# Antibody substitutions against a Bacillota lipoyl-binding domain

The target was a lipoyl-binding domain-containing protein from Bacillota, possibly represented here by a single domain.

Target sequence: MEKKLLMPKLRPEMEKAVLCAWLKEVGDEIKSGEPVYEIETDKVVTQVESSYDGVLKSKLYEEGDTVDVLLPVALVEEKQEAV

Starting antibody Fv: VH: EVQLQQSGAELVKPGASVKLSCKASGYTFTDYLMHWVKQRPGRGLEWIGRINGNGRYIKYNLKFKSKATLTVDKPSSTAYMQLSSLTSEDSAVYYCARQEGGYRASFAYWGQGTTLTVSS VL: QAVVTQESALTTSPGETVTLTCRSSTGAVTEDNYRNWVQEKPRHLFTGLIGGTSNRAPGVPARFSGSLIGNKAALTITGAQTEDEAIYFCALRFGHLYVFGGGTKLTVL

Predicted starting complex, target first:
């Protein structure tokens, strides 16, 4: 099941951030709470963690991109178990 | 309106260096990536590298890593590409192109191109 | 290095629908390839058409659309016009590296 990791809106006035680093590659396994990419706002770097267990399927932006908040930044193929 | 104005044609000798410019207007220069692209007749397009308007996030095609150096001048909103140790293989038209992240368009806006001729 | 392959030439007529394709030597084209379509008109007039999510760049006519068809990226022109006669390049990203296809010369007769 495909899930999206978004550019987080960290503060009410935040409109955009720079994607400054990828911490995972396409095909890597990801656990919930694990950092996937870093963003920069006003020279402050923040790691963005996955909310899902799965595999990084796609990187939608490249390092150096300015991305509006709440747009999808990564696609994760979520693992689903019968429990 | 986004505009990219490139420097004029260059005629240079083998072994020299040249610095090509791309002056940007109509947007906040420091917010966006600028790409550089080479076009030779019959050879299509080759991606050289990219840099953002703060002079950060620099990446090169490995083919060009020892040939091209990308820089910017923030006060003038100008991107530069220096080409070194010129040979006839460097004769081409060179473009700057600005990325538009909102549309994931890496080559959204283009300069008019600069013709470089390396003549023996 | 990956090779990006396009049709060398296609001919269409005004009002027809034509589809240009873009193939990767490394496998199926995906959203991670950040596919881009660019138009070159005479005198080195380059225009970005389609971004990596199949969005048209600002000012691009609605007749241009981008998609994935099978394992390839595709550019479709629905209702081609004579002014669409141009060379169309596909660019795909592999990691941080962009590779352009050889370009498709579209003739509209």
């Amino acid at each position: 099941m495909e899930k999206k990791l978004l550019m987080p809106k960290l503060r009410p006035e935040m409109e955009k951030a720079v994607l400054c680093a990828w911490l995972k590659e396409v095909g890597d396994e990801i656990k919930s709470g694990e950092p996937v990419y870093e963003i920069e706002t006003d020279k402050v770097v923040t790691q963005v963690e996955s909310s899902y267990d799965g595999v990084l399927k796609s990187k939608l932006y490249e390092e150096g991109d300015t991305v509006d908040v709440l747009l999808p930044v990564a696609l994760v193929e979520e693992k689903q178990e019968a429990v | 309106e986004v505009q990219l104005q490139q420097s004029g044609a260059e005629l240079v000798k083998p072994g020299a260096s040249v610095k090509l410019s791309c002056k940007a207007s109509g947007y906040t220069f420091t917010d966006y990536l600028m790409h550089w692209v080479k076009q030779r007749p019959g050879r299509g397009l080759e991606w050289i590298g990219r840099i953002n308007g703060n002079g950060r996030y620099i990446k090169y095609n490995l083919k060009f890593k020892s040939k091209a150096t990308l820089t910017v001048d923030k006060p003038s909103s100008t991107a530069y590409m220096q080409l070194s140790s010129l040979t006839s293989e460097d004769s081409a038209v060179y473009y700057c192109a600005r990325q538009e992240g909102g549309y994931r368009a890496s080559f959204a806006y283009w300069g008019q191109g600069t013709t470089l001729t390396v003549s023996s | 290095q990956a090779v990006v392959t396009q049709e060398s030439a296609l001919t269409t007529s005004p009002g027809e629908t034509v589809t240009l394709t873009c193939r990767s030597s490394t496998g199926a084209v995906t959203e991670d390839n950040y596919r881009n379509w660019v138009q070159e008109k005479p005198r080195h007039l380059f225009t970005g058409l389609i971004g990596g999510t199949s969005n048209r760049a600002p000012g691009v006519p609605a007749r241009f659309s981008g998609s994935l068809i099978g394992n390839k990226a595709a550019l479709t022109i629905t209702g081609a016009q004579t002014e669409d006669e141009a060379i169309y390049f596909c660019a795909l990203r592999f990691g941080h590296l962009y590779v352009f296809g050889g370009g498709t010369k579209l003739t509209v007769l």

The site comprised strand residues K16, V18–C20, E40, K57–K59 and G64–T66, with loop residues V26 and L60–E63. Binder residues are labelled VH or VL and numbered sequentially along each chain; unlabelled residues belong to the target.

Every structure and binding outcome here came from computation, not experiment. Each variant was built on, and compared with, the incumbent, the best design so far. The first incumbent had no reliably modelled binding position.

## Variant 1

VH D31S + VH R104G was predicted to impair binding. The substitutions removed charges from CDR-H1 and CDR-H3, but neither design docked convincingly, so contacts could not explain the decline.

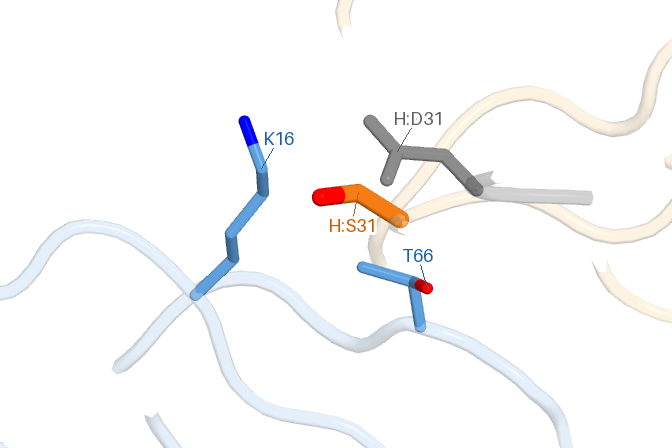
VH D31S near K16 and T66, with the old side chain gray, the new one orange and target residues blue. The close-ups each come from a single predicted structure, whose polar contacts are dashed; some don't hold up in repeat predictions, and the text doesn't count them.

## Variant 2

Predicted affinity decreased with VH R56Q + VL D32Y. CDR-H2 lost a positive charge and CDR-L1 traded an acid for a ring. Placement remained uncertain, leaving the cause unknown.

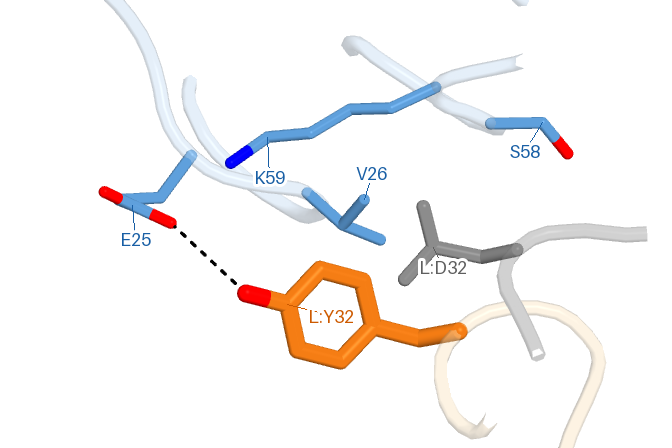
VL D32Y with E25, V26, S58 and K59.

## Variant 3

VH Y57P was predicted to bind more weakly. Proline removed an aromatic group from CDR-H2 and restricted its backbone, but there was still no dependable complex to interpret.

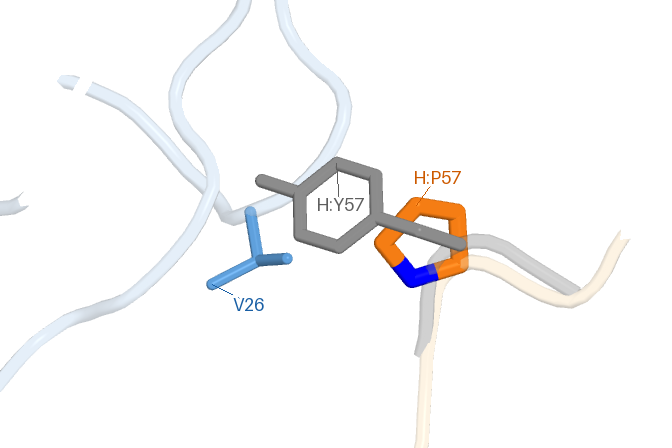
VH Y57P near V26, with the old binder laid onto the new pose.

## Variant 4

VH Y57F was predicted to stabilize the complex and became the incumbent. A credible pose emerged, with this CDR-H2 ring resting against V18, C20, E63 and G64. Only a hydroxyl had been removed, suggesting that the partly hydrophobic patch preferred a nonpolar ring.

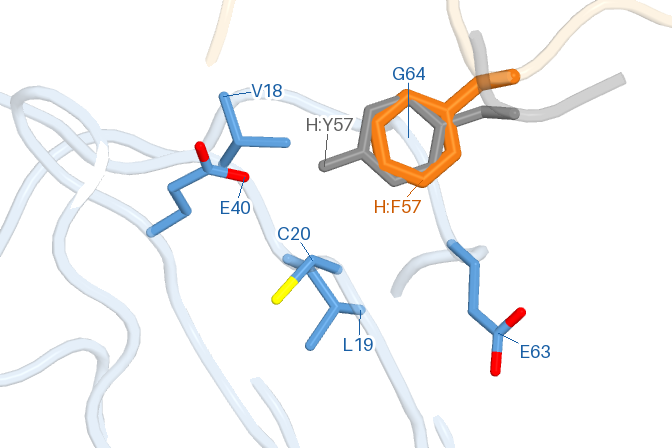
VH Y57F among V18, L19, C20, E40, E63 and G64.

## Variant 5

With VH F57L + VL Y34K, predicted affinity fell sharply, and the pose became unreliable again. In the incumbent, VH F57 had covered the V18/C20 patch, while VL Y34 in CDR-L1 had lain against Y61 and hydrogen-bonded to D65. Losing either ring could have been responsible.

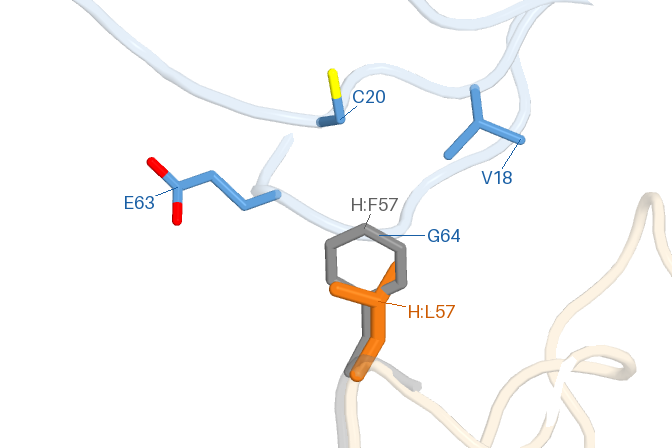
VH F57L beside V18, C20, E63 and G64, with the variant laid onto the earlier pose.

## Variant 6

VH G101K + VH S106P, both in CDR-H3, was predicted to improve binding and was carried forward. VH G101 had only grazed T66; lysine reached Y61 and hydrogen-bonded to the T66 backbone. VH 106 made no persistent contact before or after, although proline may have stiffened the loop.

The pose also shifted. The VH G102 backbone bonded to D65, VH Y103 met K59, and VH D31 traded a backbone hydrogen bond to T66 for packing. Hydrogen bonds from VH R50 to the E63 backbone and VH R104 to the L60 backbone disappeared. Neither substitution could be credited alone.

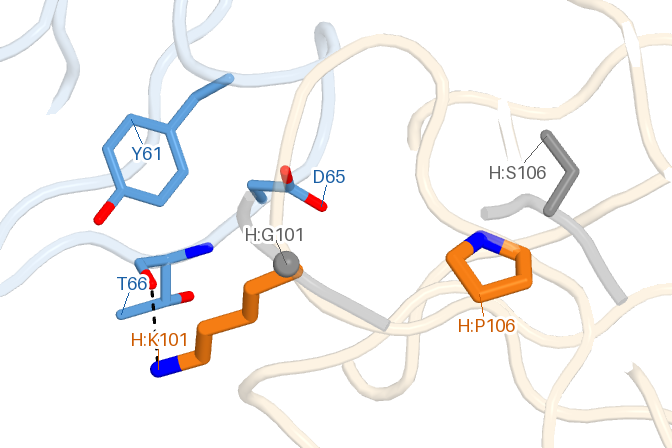
VH G101K + VH S106P with Y61, D65 and T66, the old binder laid onto the new pose.

## Variant 7

VH G102L was predicted to destabilize the complex. The glycine's backbone hydrogen bond to D65 vanished, and leucine merely brushed L60 and Y61. VH R50 regained its bond to the E63 backbone, but CDR-H3 probably needed glycine's small size or flexibility to approach D65.

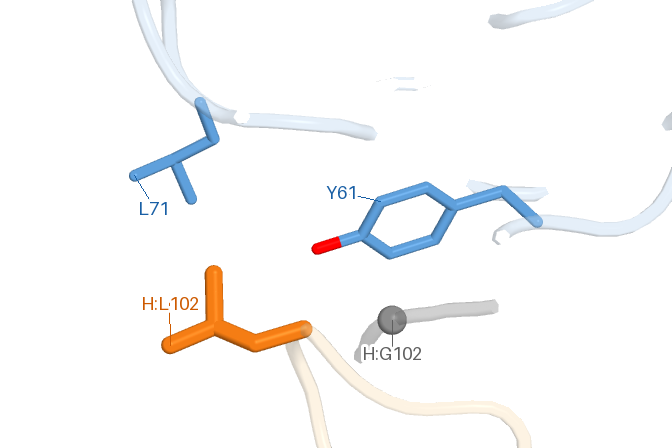
VH G102L near Y61 and L71, with the old binder laid onto the new pose.

## Variant 8

VH T30V left predicted affinity essentially unchanged and was not adopted. Threonine and valine both made only glancing contact with T66, so the hydroxyl at this peripheral CDR-H1 position apparently mattered little.

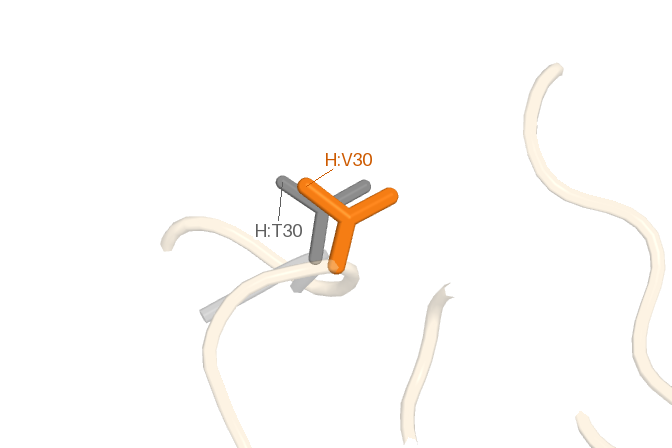
VH T30V, with no target residue close enough to draw.

## Variant 9

Predicted affinity increased with VH Q99R, which became the incumbent. Glutamine in CDR-H3 had scarcely reached E62, whereas the longer, positively charged arginine formed a salt bridge with it. VH K101 also settled against T66. Charge complementarity plausibly helped in this background.

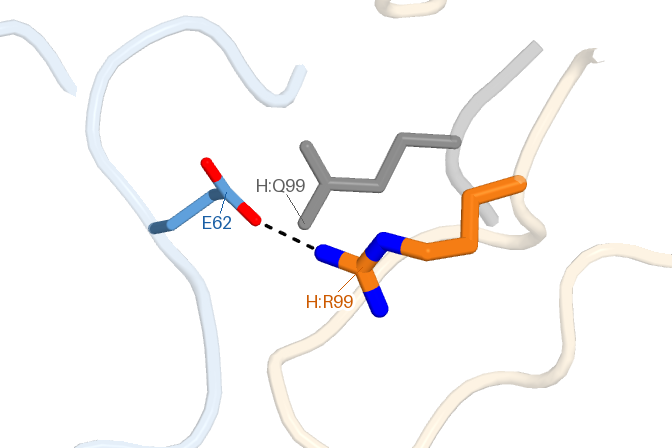
VH Q99R beside E62.

## Variant 10

VH R50K + VH Y103N was predicted to bind more tightly and replaced the incumbent. Lysine preserved the CDR-H2 salt bridge to E62. In CDR-H3, asparagine gave up tyrosine's packing on K59 but kept that on L60, Y61 and E62, along with the backbone-to-backbone bond to L60. It added hydrogen bonds to the K59 and Y61 backbones.

Elsewhere, VH R104 bonded to S58, and VH D31 lost its backbone pairing with T66. A compact amide seemed well suited to the exposed target backbone, although its effect was not isolated.

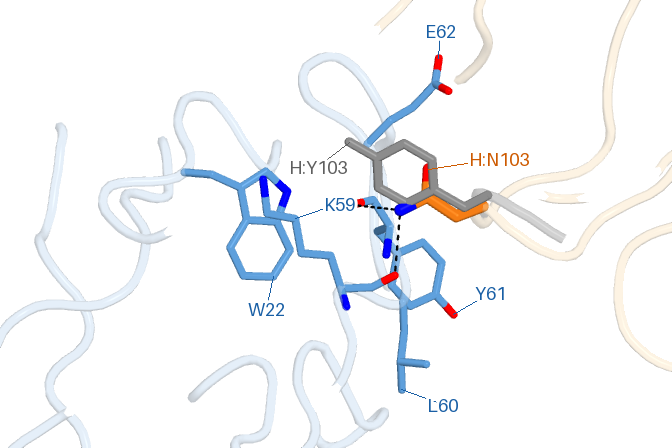
VH Y103N with W22, K59, L60, Y61 and E62.

## Variant 11

VH D31F + VH R99F was predicted to impair binding severely. Phenylalanine in CDR-H1 packed against K16 and T66 but could not replace aspartate's salt bridge to K16. In CDR-H3, the E62 salt bridge dwindled to a marginal contact, and VH K101 lost its hold on Y61 and T66. Bulky, uncharged rings probably suited these charged partners poorly, though the blame could not be divided.

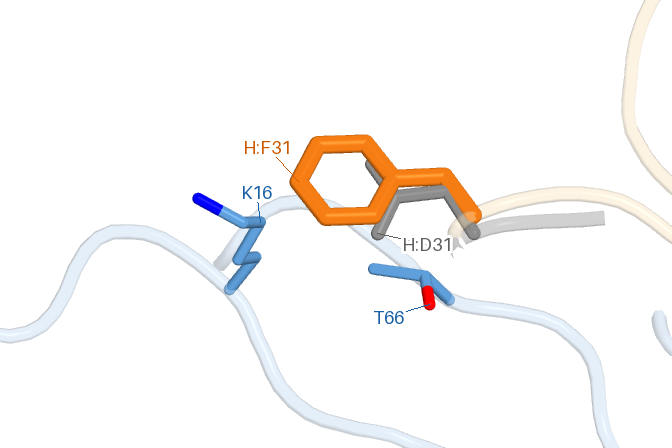
VH D31F near K16 and T66.

## Variant 12

VH D31E + VH K50R was predicted to stabilize the complex and was kept. Glutamate retained the K16 salt bridge and T66 packing while restoring backbone pairing with T66. The returning arginine packed against E62 as well as bridging to it, and VH R99 gained a salt bridge to D65. Extra reach with unchanged charges may have improved the fit of CDR-H1, CDR-H2 or both.

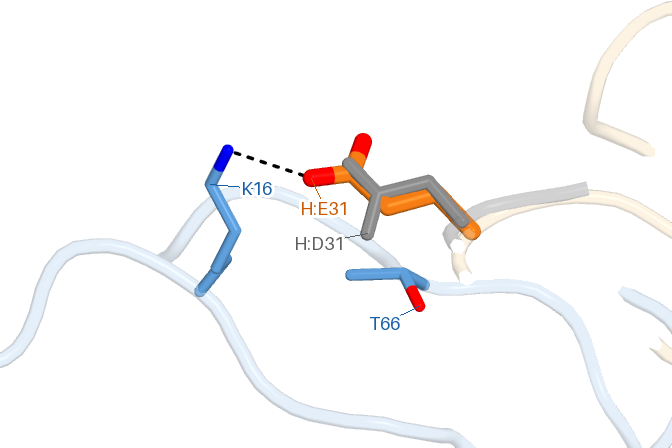
VH D31E near K16 and T66.

## Variant 13

VH T30D + VH R99H made little difference to predicted binding, so the incumbent stayed. VH 30 still only skimmed T66. Histidine at VH 99 had no lasting target contact, forfeiting the salt bridges to E62 and D65. A new hydrogen bond from VL H96 to E62 may have compensated, but the contacts did not fully explain this tolerance. VH R99 appeared replaceable in this setting.

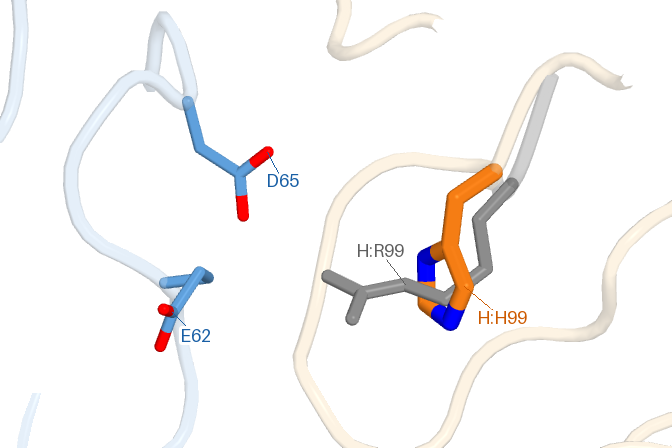
VH R99H with E62 and D65.

## Variant 14

A large drop in predicted affinity followed VH R50Y + VH N103K. Tyrosine bonded to the E63 backbone but gave up arginine's packing and salt bridge with E62. Lysine kept its L60 contacts, packed on K59 and bonded to S58, yet lost asparagine's bonds to the K59 and Y61 backbones and its packing on Y61 and E62.

The VH E31–T66 backbone pairing, VH R99–D65 salt bridge and VH R104–S58 bond also disappeared. New E62 contacts from VL R93 and VL Y98 apparently could not offset the disruption, which either substitution might have caused.

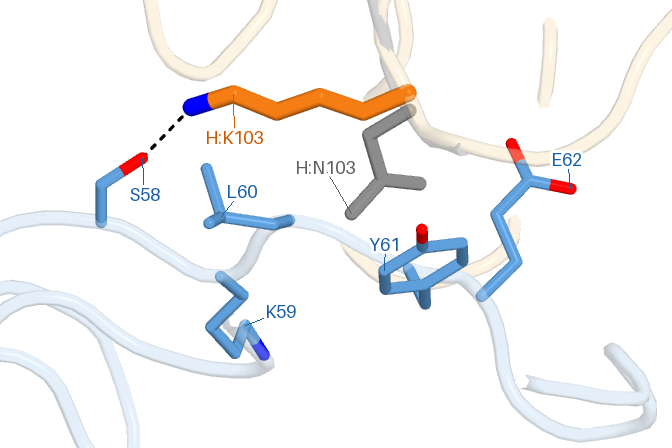
VH N103K alongside S58, K59, L60, Y61 and E62.

## Variant 15

VH N52K + VH G102K was predicted to bind far more weakly. Lysine at VH 52 in CDR-H2 kept asparagine's hydrogen bond to the G64 backbone and added a bond to T66. Lysine at VH 102 lost the backbone bond to D65 and only grazed Y61.

VH R50 left E62 for the E63 backbone, VH E31 altered its bonding to T66, and VL Y34 bonded to the K59 backbone. The loss at VH 102 echoed variant 7, again suggesting a need for glycine, although VH N52K may have contributed.

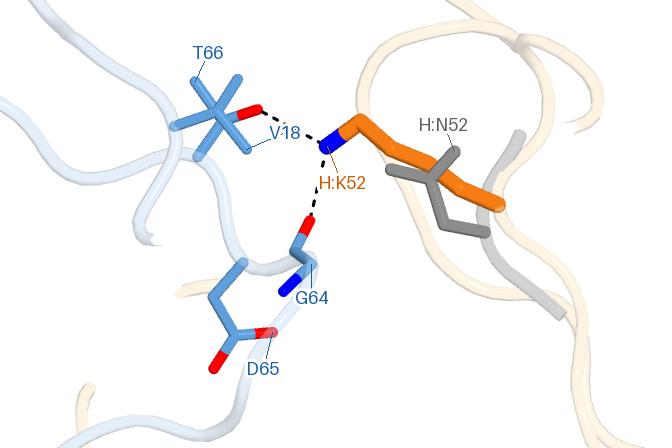
VH N52K with V18, G64, D65 and T66.

## Variant 16

Predicted affinity held roughly steady with VH R56K, and the incumbent was retained. Either basic side chain formed a salt bridge from CDR-H2 to E40, suggesting that their difference in shape mattered little.

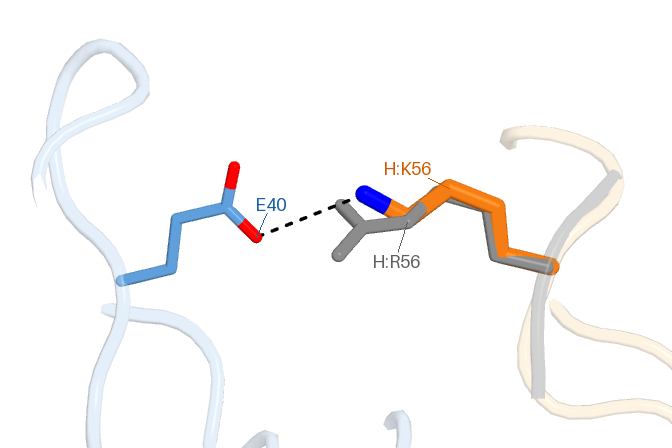
VH R56K beside E40.

## The best design

Variant 12 was the best overall, with a confidently modelled interface and far better predicted binding than the start. It carried VH D31E + VH Y57F + VH Q99R + VH G101K + VH Y103N + VH S106P, with VH R50 restored.

Final sequence: VH: EVQLQQSGAELVKPGASVKLSCKASGYTFTEYLMHWVKQRPGRGLEWIGRINGNGRFIKYNLKFKSKATLTVDKPSSTAYMQLSSLTSEDSAVYYCARREKGNRAPFAYWGQGTTLTVSS VL: QAVVTQESALTTSPGETVTLTCRSSTGAVTEDNYRNWVQEKPRHLFTGLIGGTSNRAPGVPARFSGSLIGNKAALTITGAQTEDEAIYFCALRFGHLYVFGGGTKLTVL

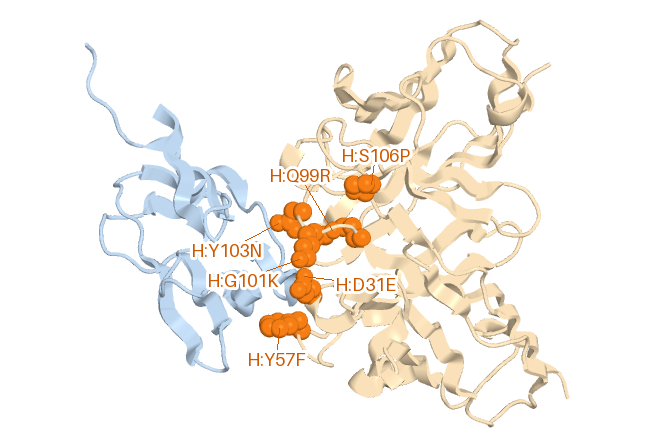
The whole final complex, with the target pale blue, the binder pale orange and side chains differing from the start as orange spheres.

## What the predictions favored

The predictions favored phenylalanine at VH 57 over the V18/C20 patch, and complementary charges around it: an acid at VH 31 for K16, either arginine or lysine at VH 56 for E40, and basic residues around E62. VH R50, VH R99 and VL R93 filled that last role, although VH R99 was not indispensable.

Along K59–T66, the best models used VH N52, VH K101 and VH N103 to bond to the target backbone, glycine at VH 102 to approach D65, and VH R104 to reach S58. VH L33 packed against E62 and G64, while VH 30 tolerated change.

The predictions argued against long side chains at VH 102 and against tyrosine or proline at VH 57. On evidence from paired substitutions only, they also disfavored rings in place of the charges at VH 31, 50 and 99, lysine at VH 52 or 103, and removing the rings at VH 57 and VL 34 together.